# Side-chain swaps in a minibinder against Armadillo repeat-containing protein 8

The target was Armadillo repeat-containing protein 8 from Protostomia, possibly a single domain of it.

Target sequence: MAFQADLSVKIQIVDVIGTEQLFRLLSDPDPAVLIKTLGLIRNLLAGRTDIDHLMKIYGSQIMQAVVFILEGDHVVEIKEQTLCILTNVADGDEAKEFIMGNEDVLKKLMTYMLHTNVKLQIAATSCISNLVWNEQEGAYNRQAKLRDLGIQKLLQQLLSANDAVLFDKYPKDKMFYHE

Starting binder sequence: MKYSREELENGMSLEELRELLKRLEEMREEAEEEDEEIDSMILKTMFAIVHHFRKRRERRRRR

The predicted pose of the binder on its target:
């Protein structure tokens, strides 16, 4: 269920926890702590206006934690929640620039689009889809940048593999979920 | 040519989306000038097809 609170309450929640402590919890080795902390951050980043305000304050730290988790060894649920945070960031009018301005993050998303686990594929695809559907000023330029990075070529490969139904020809870790 | 996100992702079949993509690609090839709206719709339609494809795969795995 989405957390719905006034922005000032969201800021107070972070202030009570302490920014340093909150982001320390995102490095906690206990998956239960990590899942709950990611869930809190995902819920705080709900609503385009709130996403923009919170990312202006905490965005650098959120992105550092997200990248760290995506690079690390974590169970699917933790990776999925982390990708869902990025999906919410991508919906922000200003906040999306934390993703669009970072080619490493964009390339990581593209890697997850090819992941063998369908939940991770869906989460990463949803994030990039939000970037494409975001209708703020510069939408066509954003789409062109994503094409230049290879996103349309990747999509073409996925579509072609589906049409060919060449399950036996492709390595399992590349096109595992054609059908 | 305008389709909402809801229409592409939830209101169209995979077959309808593939026909739309083919039509858009034909329009793109026939255009004498670059058309940002056609290019945008191609990309959006491709994402919708991939979305449908992955949802079909996820449903099969739940059994």
């Amino acid at each position: 269920m989405a957390f719905q609170a006034d922005l000032s309450v969201k800021i107070q929640i972070v202030d009570v926890i302490g920014t340093e402590q909150l982001f320390r919890l995102l490095s906690d080795p206990d998956p239960a702590v990590l899942i709950k902390t990611l869930g809190l951050i995902r819920n705080l980043l709900a609503g385009r206006t709130d996403i923009d305000h919170l990312m202006k304050i905490y965005g650098s730290q959120i992105m550092q934690a997200v990248v760290f988790i995506l690079e690390g060894d974590h169970v699917v649920e933790i990776k999925e929640q982390t990708l869902c945070i990025l999906t919410n960031v991508a919906d922000g009018d200003e906040a999306k620039e934390f993703i669009m301005g970072n080619e490493d993050v964009l390339k990581k998303l593209m890697t997850y689009m090819l992941h063998t686990n369908v939940k991770l594929q869906i989460a990463a695809t949803s994030c990039i889809s939000n970037l494409v559907w975001n209708e703020q000023e510069g939408a066509y330029n954003r789409q062109a940048k994503l094409r230049d990075l290879g996103i349309q070529k990747l999509l073409q490969q996925l579509l072609s593999a589906n049409d060919a139904v060449l399950f036996d020809k492709y390595p399992k870790d590349k096109m595992f979920y054609h059908e | 040519m305008k389709y909402s996100r809801e229409e592409l992702e939830n209101g169209m079949s995979l077959e309808e989306l593939r026909e739309l993509l083919k039509r858009l690609e034909e329009m793109r090839e026939e255009a004498e000038e670059e058309d940002e709206e056609i290019d945008s719709m191609i990309l959006k339609t491709m994402f919708a097809i991939v979305h449908h494809f992955r949802k079909r795969r996820e449903r099969r795995r739940r059994r």

All structures and effects reported here were computed by modelling the complex, and none was measured.

## R18Q

Once R18Q was introduced, the binder was predicted to bind neither more tightly nor more weakly. R18, in the binder's second helix, had formed a salt bridge with target D163, whereas the neutral glutamine found no stable partner. The bridge apparently contributed little, and the starting design was kept.

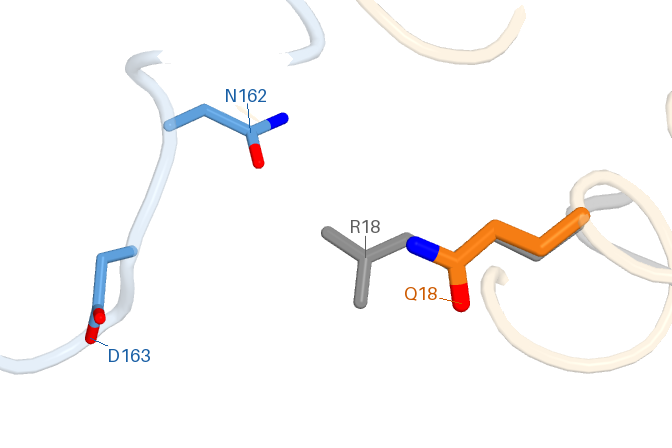
R18Q beside target N162 and D163, with the old side chain in gray, the new one in orange and target residues in blue. In every panel, a dashed line is a polar contact in that particular model; some don't hold up in repeat predictions, and the text doesn't count them.

## R5L

The binder with R5L was expected to bind less avidly than the starting design. R5, in the binder's first helix, had hydrogen-bonded to target S129 and N130 while lying against W133. Leucine still met the tryptophan but had no polar group for the hydrogen bonds, which probably explained the decline.

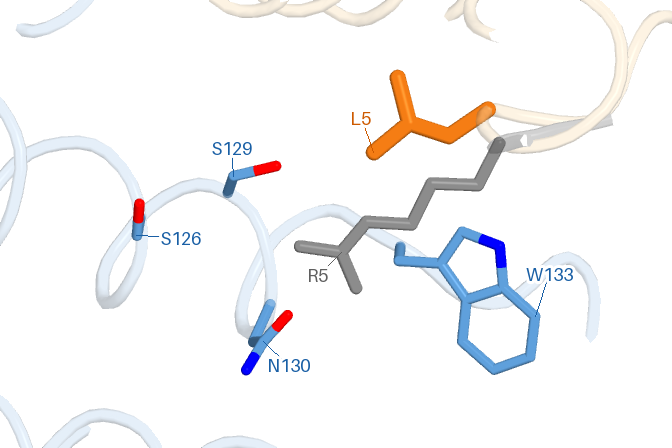
R5L with target S129, N130 and W133.

## R18E

Predicted affinity following R18E was essentially unchanged. The salt bridge to target D163 again disappeared, with nothing in its place. Since even charge reversal was tolerated, position 18 seemed peripheral to binding. Arginine stayed.

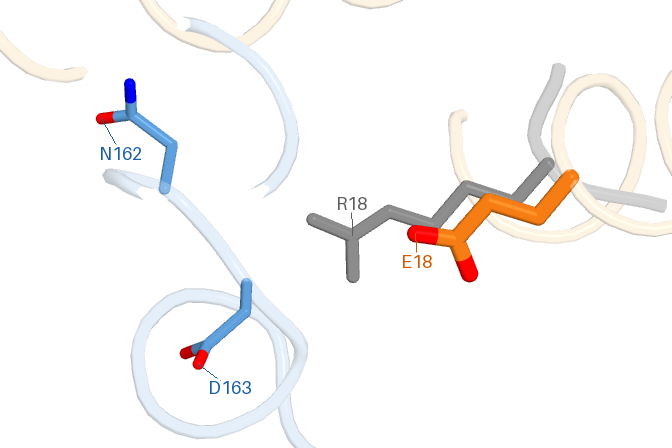
R18E near target N162 and D163.

## R54F

In terms of predicted binding, R54F made the binder superior to the starting design. In the binder's third helix, R54 had rested against target I122 alone. Phenylalanine kept that contact and also reached V118, Q121, T125 and L158. This largely nonpolar patch presumably suited an aromatic ring better than a charged group, which is costly to remove from water. The variant became the best design so far.

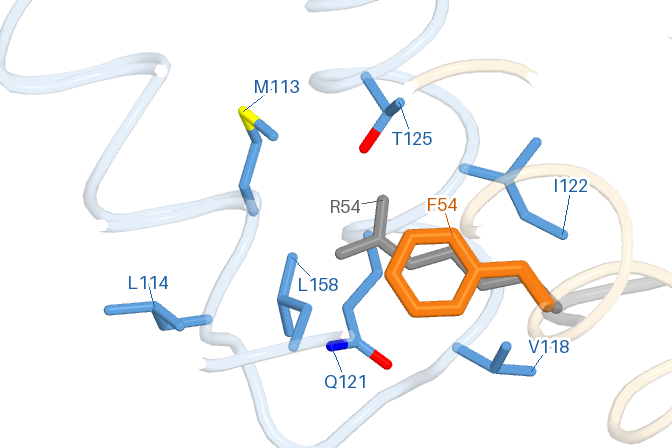
R54F among target V118, Q121, I122, T125 and L158.

## R5D and E58R

Once R5D and E58R were introduced, the modelled binder became weaker. Aspartate at position 5 still touched target W133, but lost the hydrogen bonds to S129 and N130 and brought a negative charge close to E135. In the third helix, R58 kept the glutamate's contact with target I122 but not with V118. The binder shifted, its E25 gaining a salt bridge to target K169 while its F54 left V118. The result agreed with R5L, although neither swap could be blamed separately, and both were dropped.

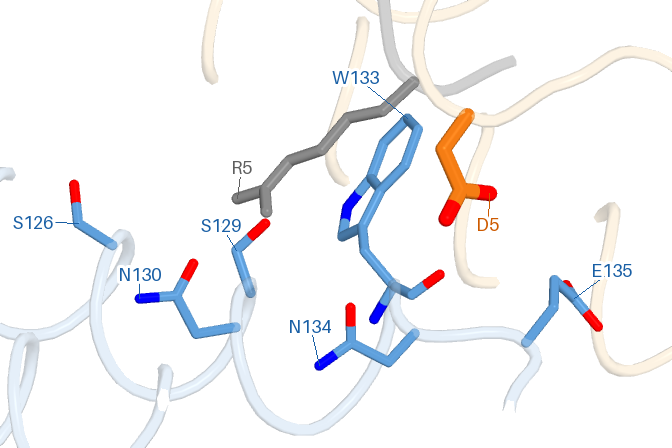
R5D with target S129, N130, W133 and E135.

## Y3N and L43Y

The binder with Y3N and L43Y was predicted to bind less avidly than the best design so far. Position 3, in a loop, only grazed target W133 with either side chain. L43, in the third helix, had lain against target V132 and Q143; tyrosine left V132 and spread across Q143, R147, I151, Q152 and L155. Meanwhile, binder F47 lost target I151 and binder V50 lost L155. The larger ring may have crowded its neighbours, though Y3N could also have contributed. Neither swap was kept.

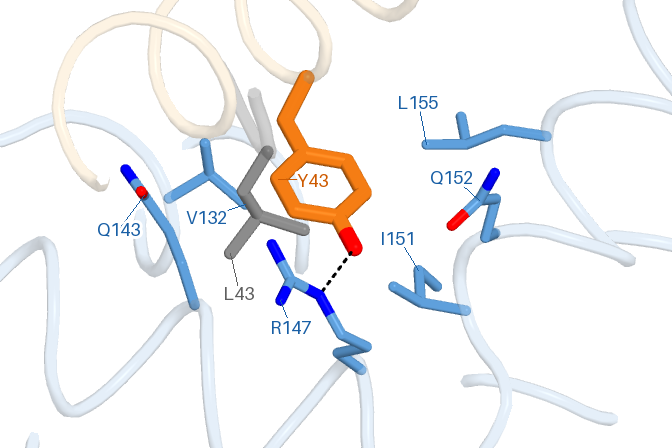
L43Y with target V132, Q143, R147, I151, Q152 and L155.

## R5V

Computed affinity following R5V was lower. Valine touched target S129 but supplied neither arginine's hydrogen bonds nor its contact with W133, and binder L8 and K44 also parted from that tryptophan. With leucine and aspartate, this suggested that the site favored a long side chain ending in hydrogen-bond donors. R5 was retained.

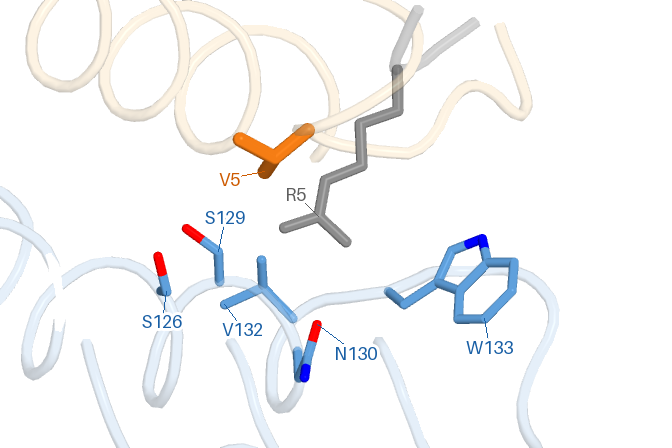
R5V with target S129, N130 and W133.

## R57K and R61E

For modelled binding, R57K with R61E made the binder superior to the best design so far. Both positions lay near the end of the third helix. Lysine preserved R57's contact with target V118 and its hydrogen bond to Q121, and added a hydrogen bond to the backbone of T116. R61 had made no lasting contact, and glutamate merely brushed V118. The added bond may have helped, as may the reduced positive charge of the arginine-rich tail, but the swaps were not tested apart. Both were carried forward.

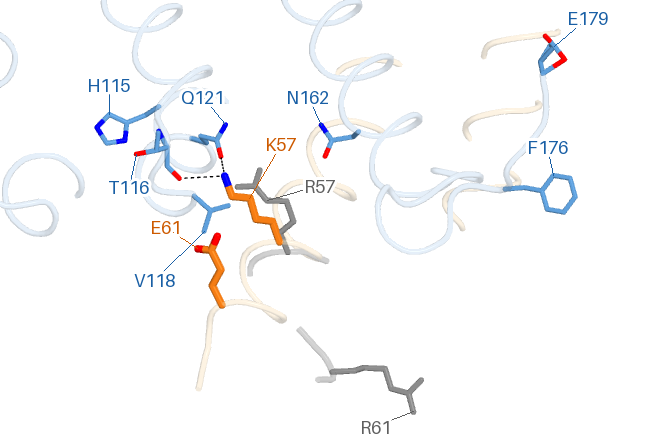
R57K and R61E near target T116, V118 and Q121.

## E36M and M46I

Once E36M and M46I were introduced, the binder was predicted to be weaker. Position 36, early in the third helix, lay against target Y140 with either residue. M46 had stretched across target Q152, L155, Q156 and L159, whereas isoleucine reached only the leucines. Binder V50, F54 and K57 also lost contacts with the target. The shorter reach at position 46 was a plausible cause, and the pair was discarded.

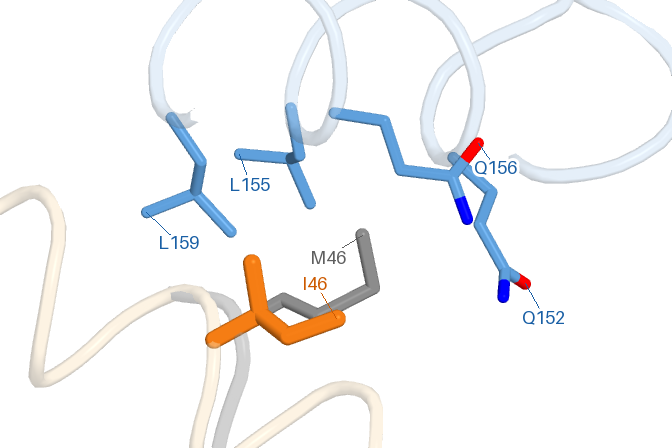
M46I with target Q152, L155, Q156 and L159.

## L43K and E61Q

The binder with L43K and E61Q was expected to bind far less avidly than the best design so far. It adopted a different pose, in which K43 abandoned target V132 and Q143 for V118 and Q121 and formed a salt bridge with D163. Q61 made no consistent contact. A charge was probably unwelcome in leucine's former seat beside V132, although its effect was not separated from that of E61Q. Neither swap was retained.

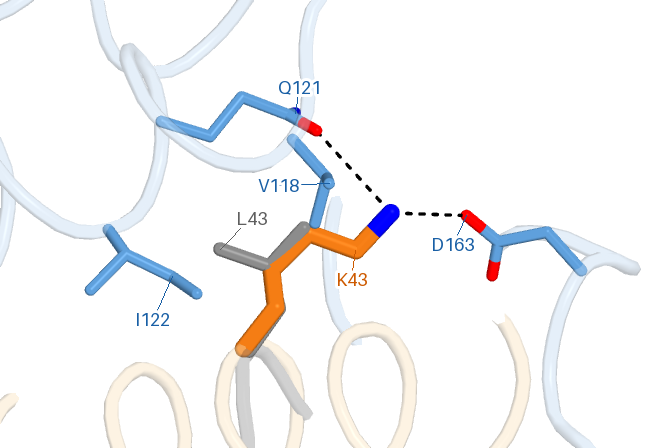
L43K with target V118, Q121, I122 and D163, the earlier binder superimposed on the new pose.

## E37Y and D39H

Predicted affinity following E37Y and D39H was far lower. Early in the third helix, E37 had only skimmed target Y140, and D39 had made a backbone hydrogen bond to target R147. The variant could not be placed reliably, so its contacts offered no explanation. Removing negative charge near R147 was one possible cause, and both acidic residues were kept.

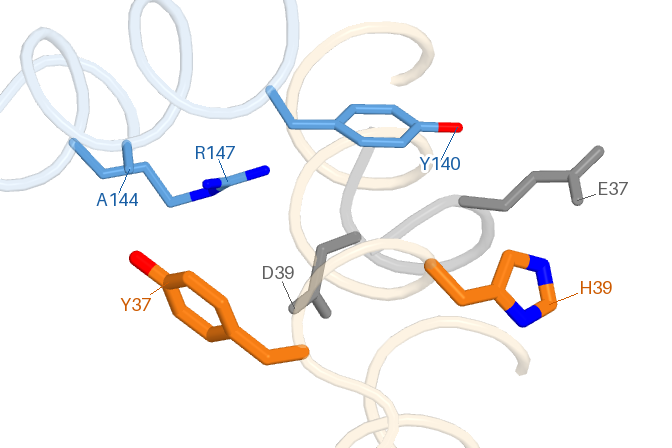
E37Y and D39H near target Y140, A144 and R147, the variant superimposed on the earlier pose.

## F53K

In predicted binding, F53K left the binder on par with the best design so far. The ring, in the third helix, had covered target L159, N162, D163 and L166. Lysine instead hydrogen-bonded to the backbone of L158, L159 and A161, where a helix ends and exposed carbonyls can welcome a positive group. Polar contacts apparently compensated for lost packing, and F53 remained.

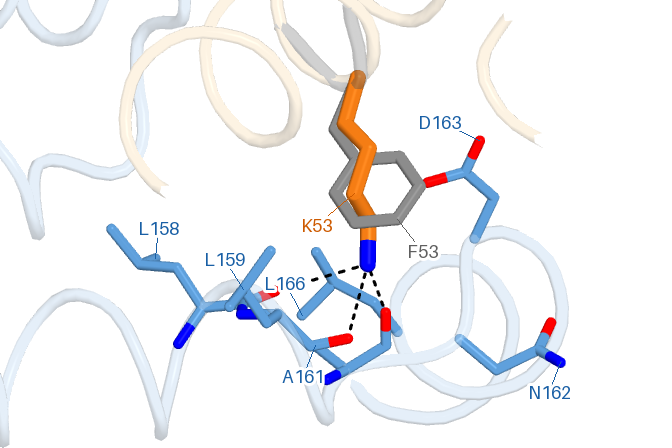
F53K with target L158, L159, A161, N162, D163 and L166.

## R56Q

Once R56Q was introduced, the modelled binder became neither tighter nor weaker. R56, in the third helix, had made only glancing contact with target L166, and glutamine made none that persisted. There was apparently little to lose, and the swap was not adopted.

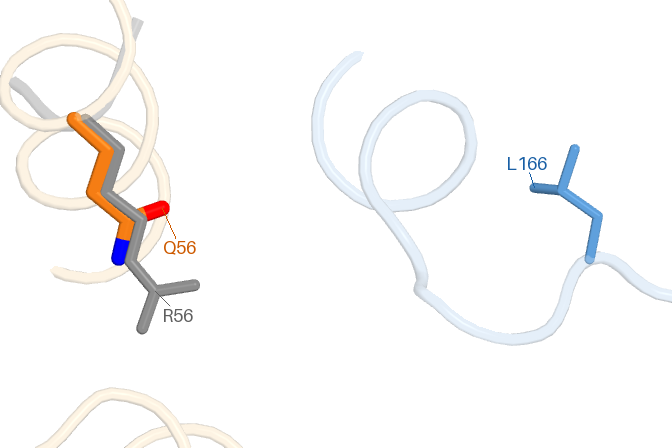
R56Q near target L166.

## M46I

The binder with M46I alone was predicted to bind less avidly than the best design so far. Isoleucine again kept target L155 and L159 but missed Q152 and Q156, and binder V50 again lost L155. This swap was therefore harmful even without E36M. Methionine's long, flexible chain probably fitted the surface better than a shorter, branched one, and it was retained.

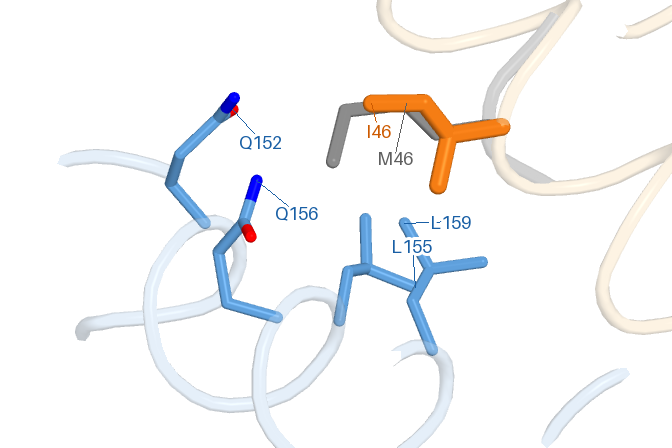
M46I alongside target Q152, L155, Q156 and L159.

## D39A and E58K

Computed affinity following D39A and E58K was far lower. Binder D39 had contacted target R147, while binder E58 had lain against V118 and I122 and formed a salt bridge with K119. No dependable pose emerged. Lysine may have repelled K119, and alanine removed a negative charge near R147, but their shares could not be separated. Both swaps were dropped.

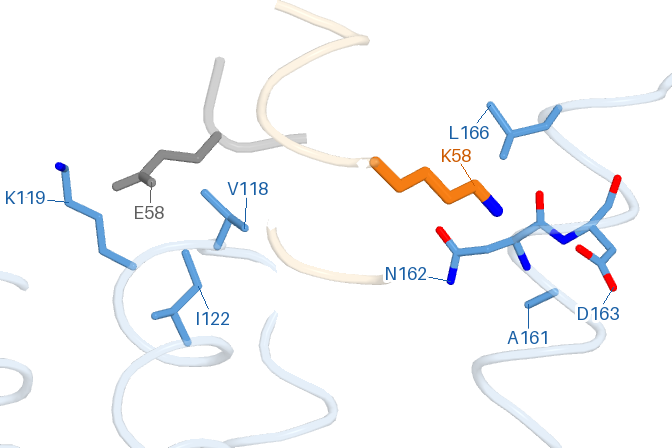
E58K with target V118, K119 and I122, the variant superimposed on the earlier pose.

## L43M and F47V

For expected binding, L43M with F47V put the binder on par with the best design so far. Methionine kept leucine's contacts with target V132 and Q143 and added R147. F47, midway along the third helix, had touched target T125, I128, S129, V132, I151 and L155; valine retained only S129 and L155. Binder E9 gained a hydrogen bond to S129, while binder D39 lost its backbone bond to R147. Gains may have offset losses, but the contacts did not clearly explain this tolerance. The pair was not adopted.

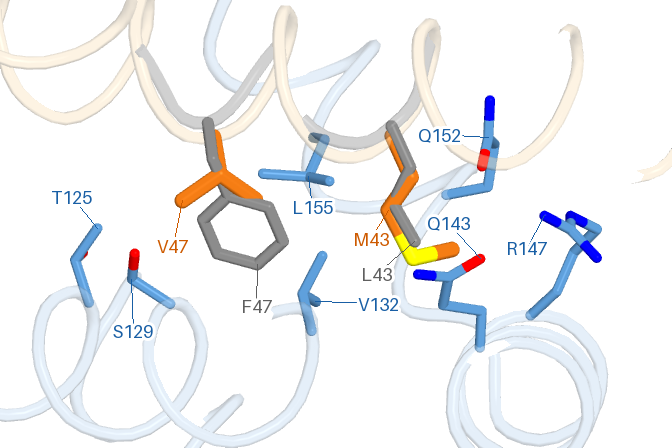
L43M and F47V with target T125, S129, V132, Q143, R147 and L155.

## The resulting design and the target's preferences

The best design overall carried R54F, R57K and R61E. It had a confidently modelled interface and was predicted to bind far better than the starting design.

Final binder sequence: MKYSREELENGMSLEELRELLKRLEEMREEAEEEDEEIDSMILKTMFAIVHHFFKRKERRERR

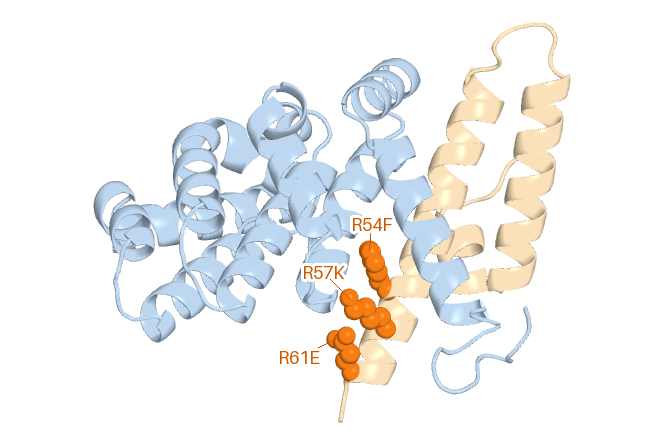
The final complex, with the target in pale blue, the binder in pale orange and the changed side chains as orange spheres.

The predictions favored a nonpolar face on the binder's third helix: leucine or perhaps methionine at 43 against target V132, methionine at 46 spanning Q152 to L159, and phenylalanine at 54 on the patch around I122 and L158. F47 made broad contact, although valine was tolerated alongside L43M. Around this face, they favored binder R5 for hydrogen bonding to target S129 and N130, and K57 near T116 and Q121, paired with E61. Binder positions 18, 53 and 56 tolerated the polar replacements tried.

The predictions argued against replacing R5 with a shorter nonpolar or acidic residue, and against isoleucine at 46. Less certainly, because these swaps came only in pairs, they disfavored tyrosine or lysine at 43 and the loss of binder D39 or E58, which faced target R147 and K119.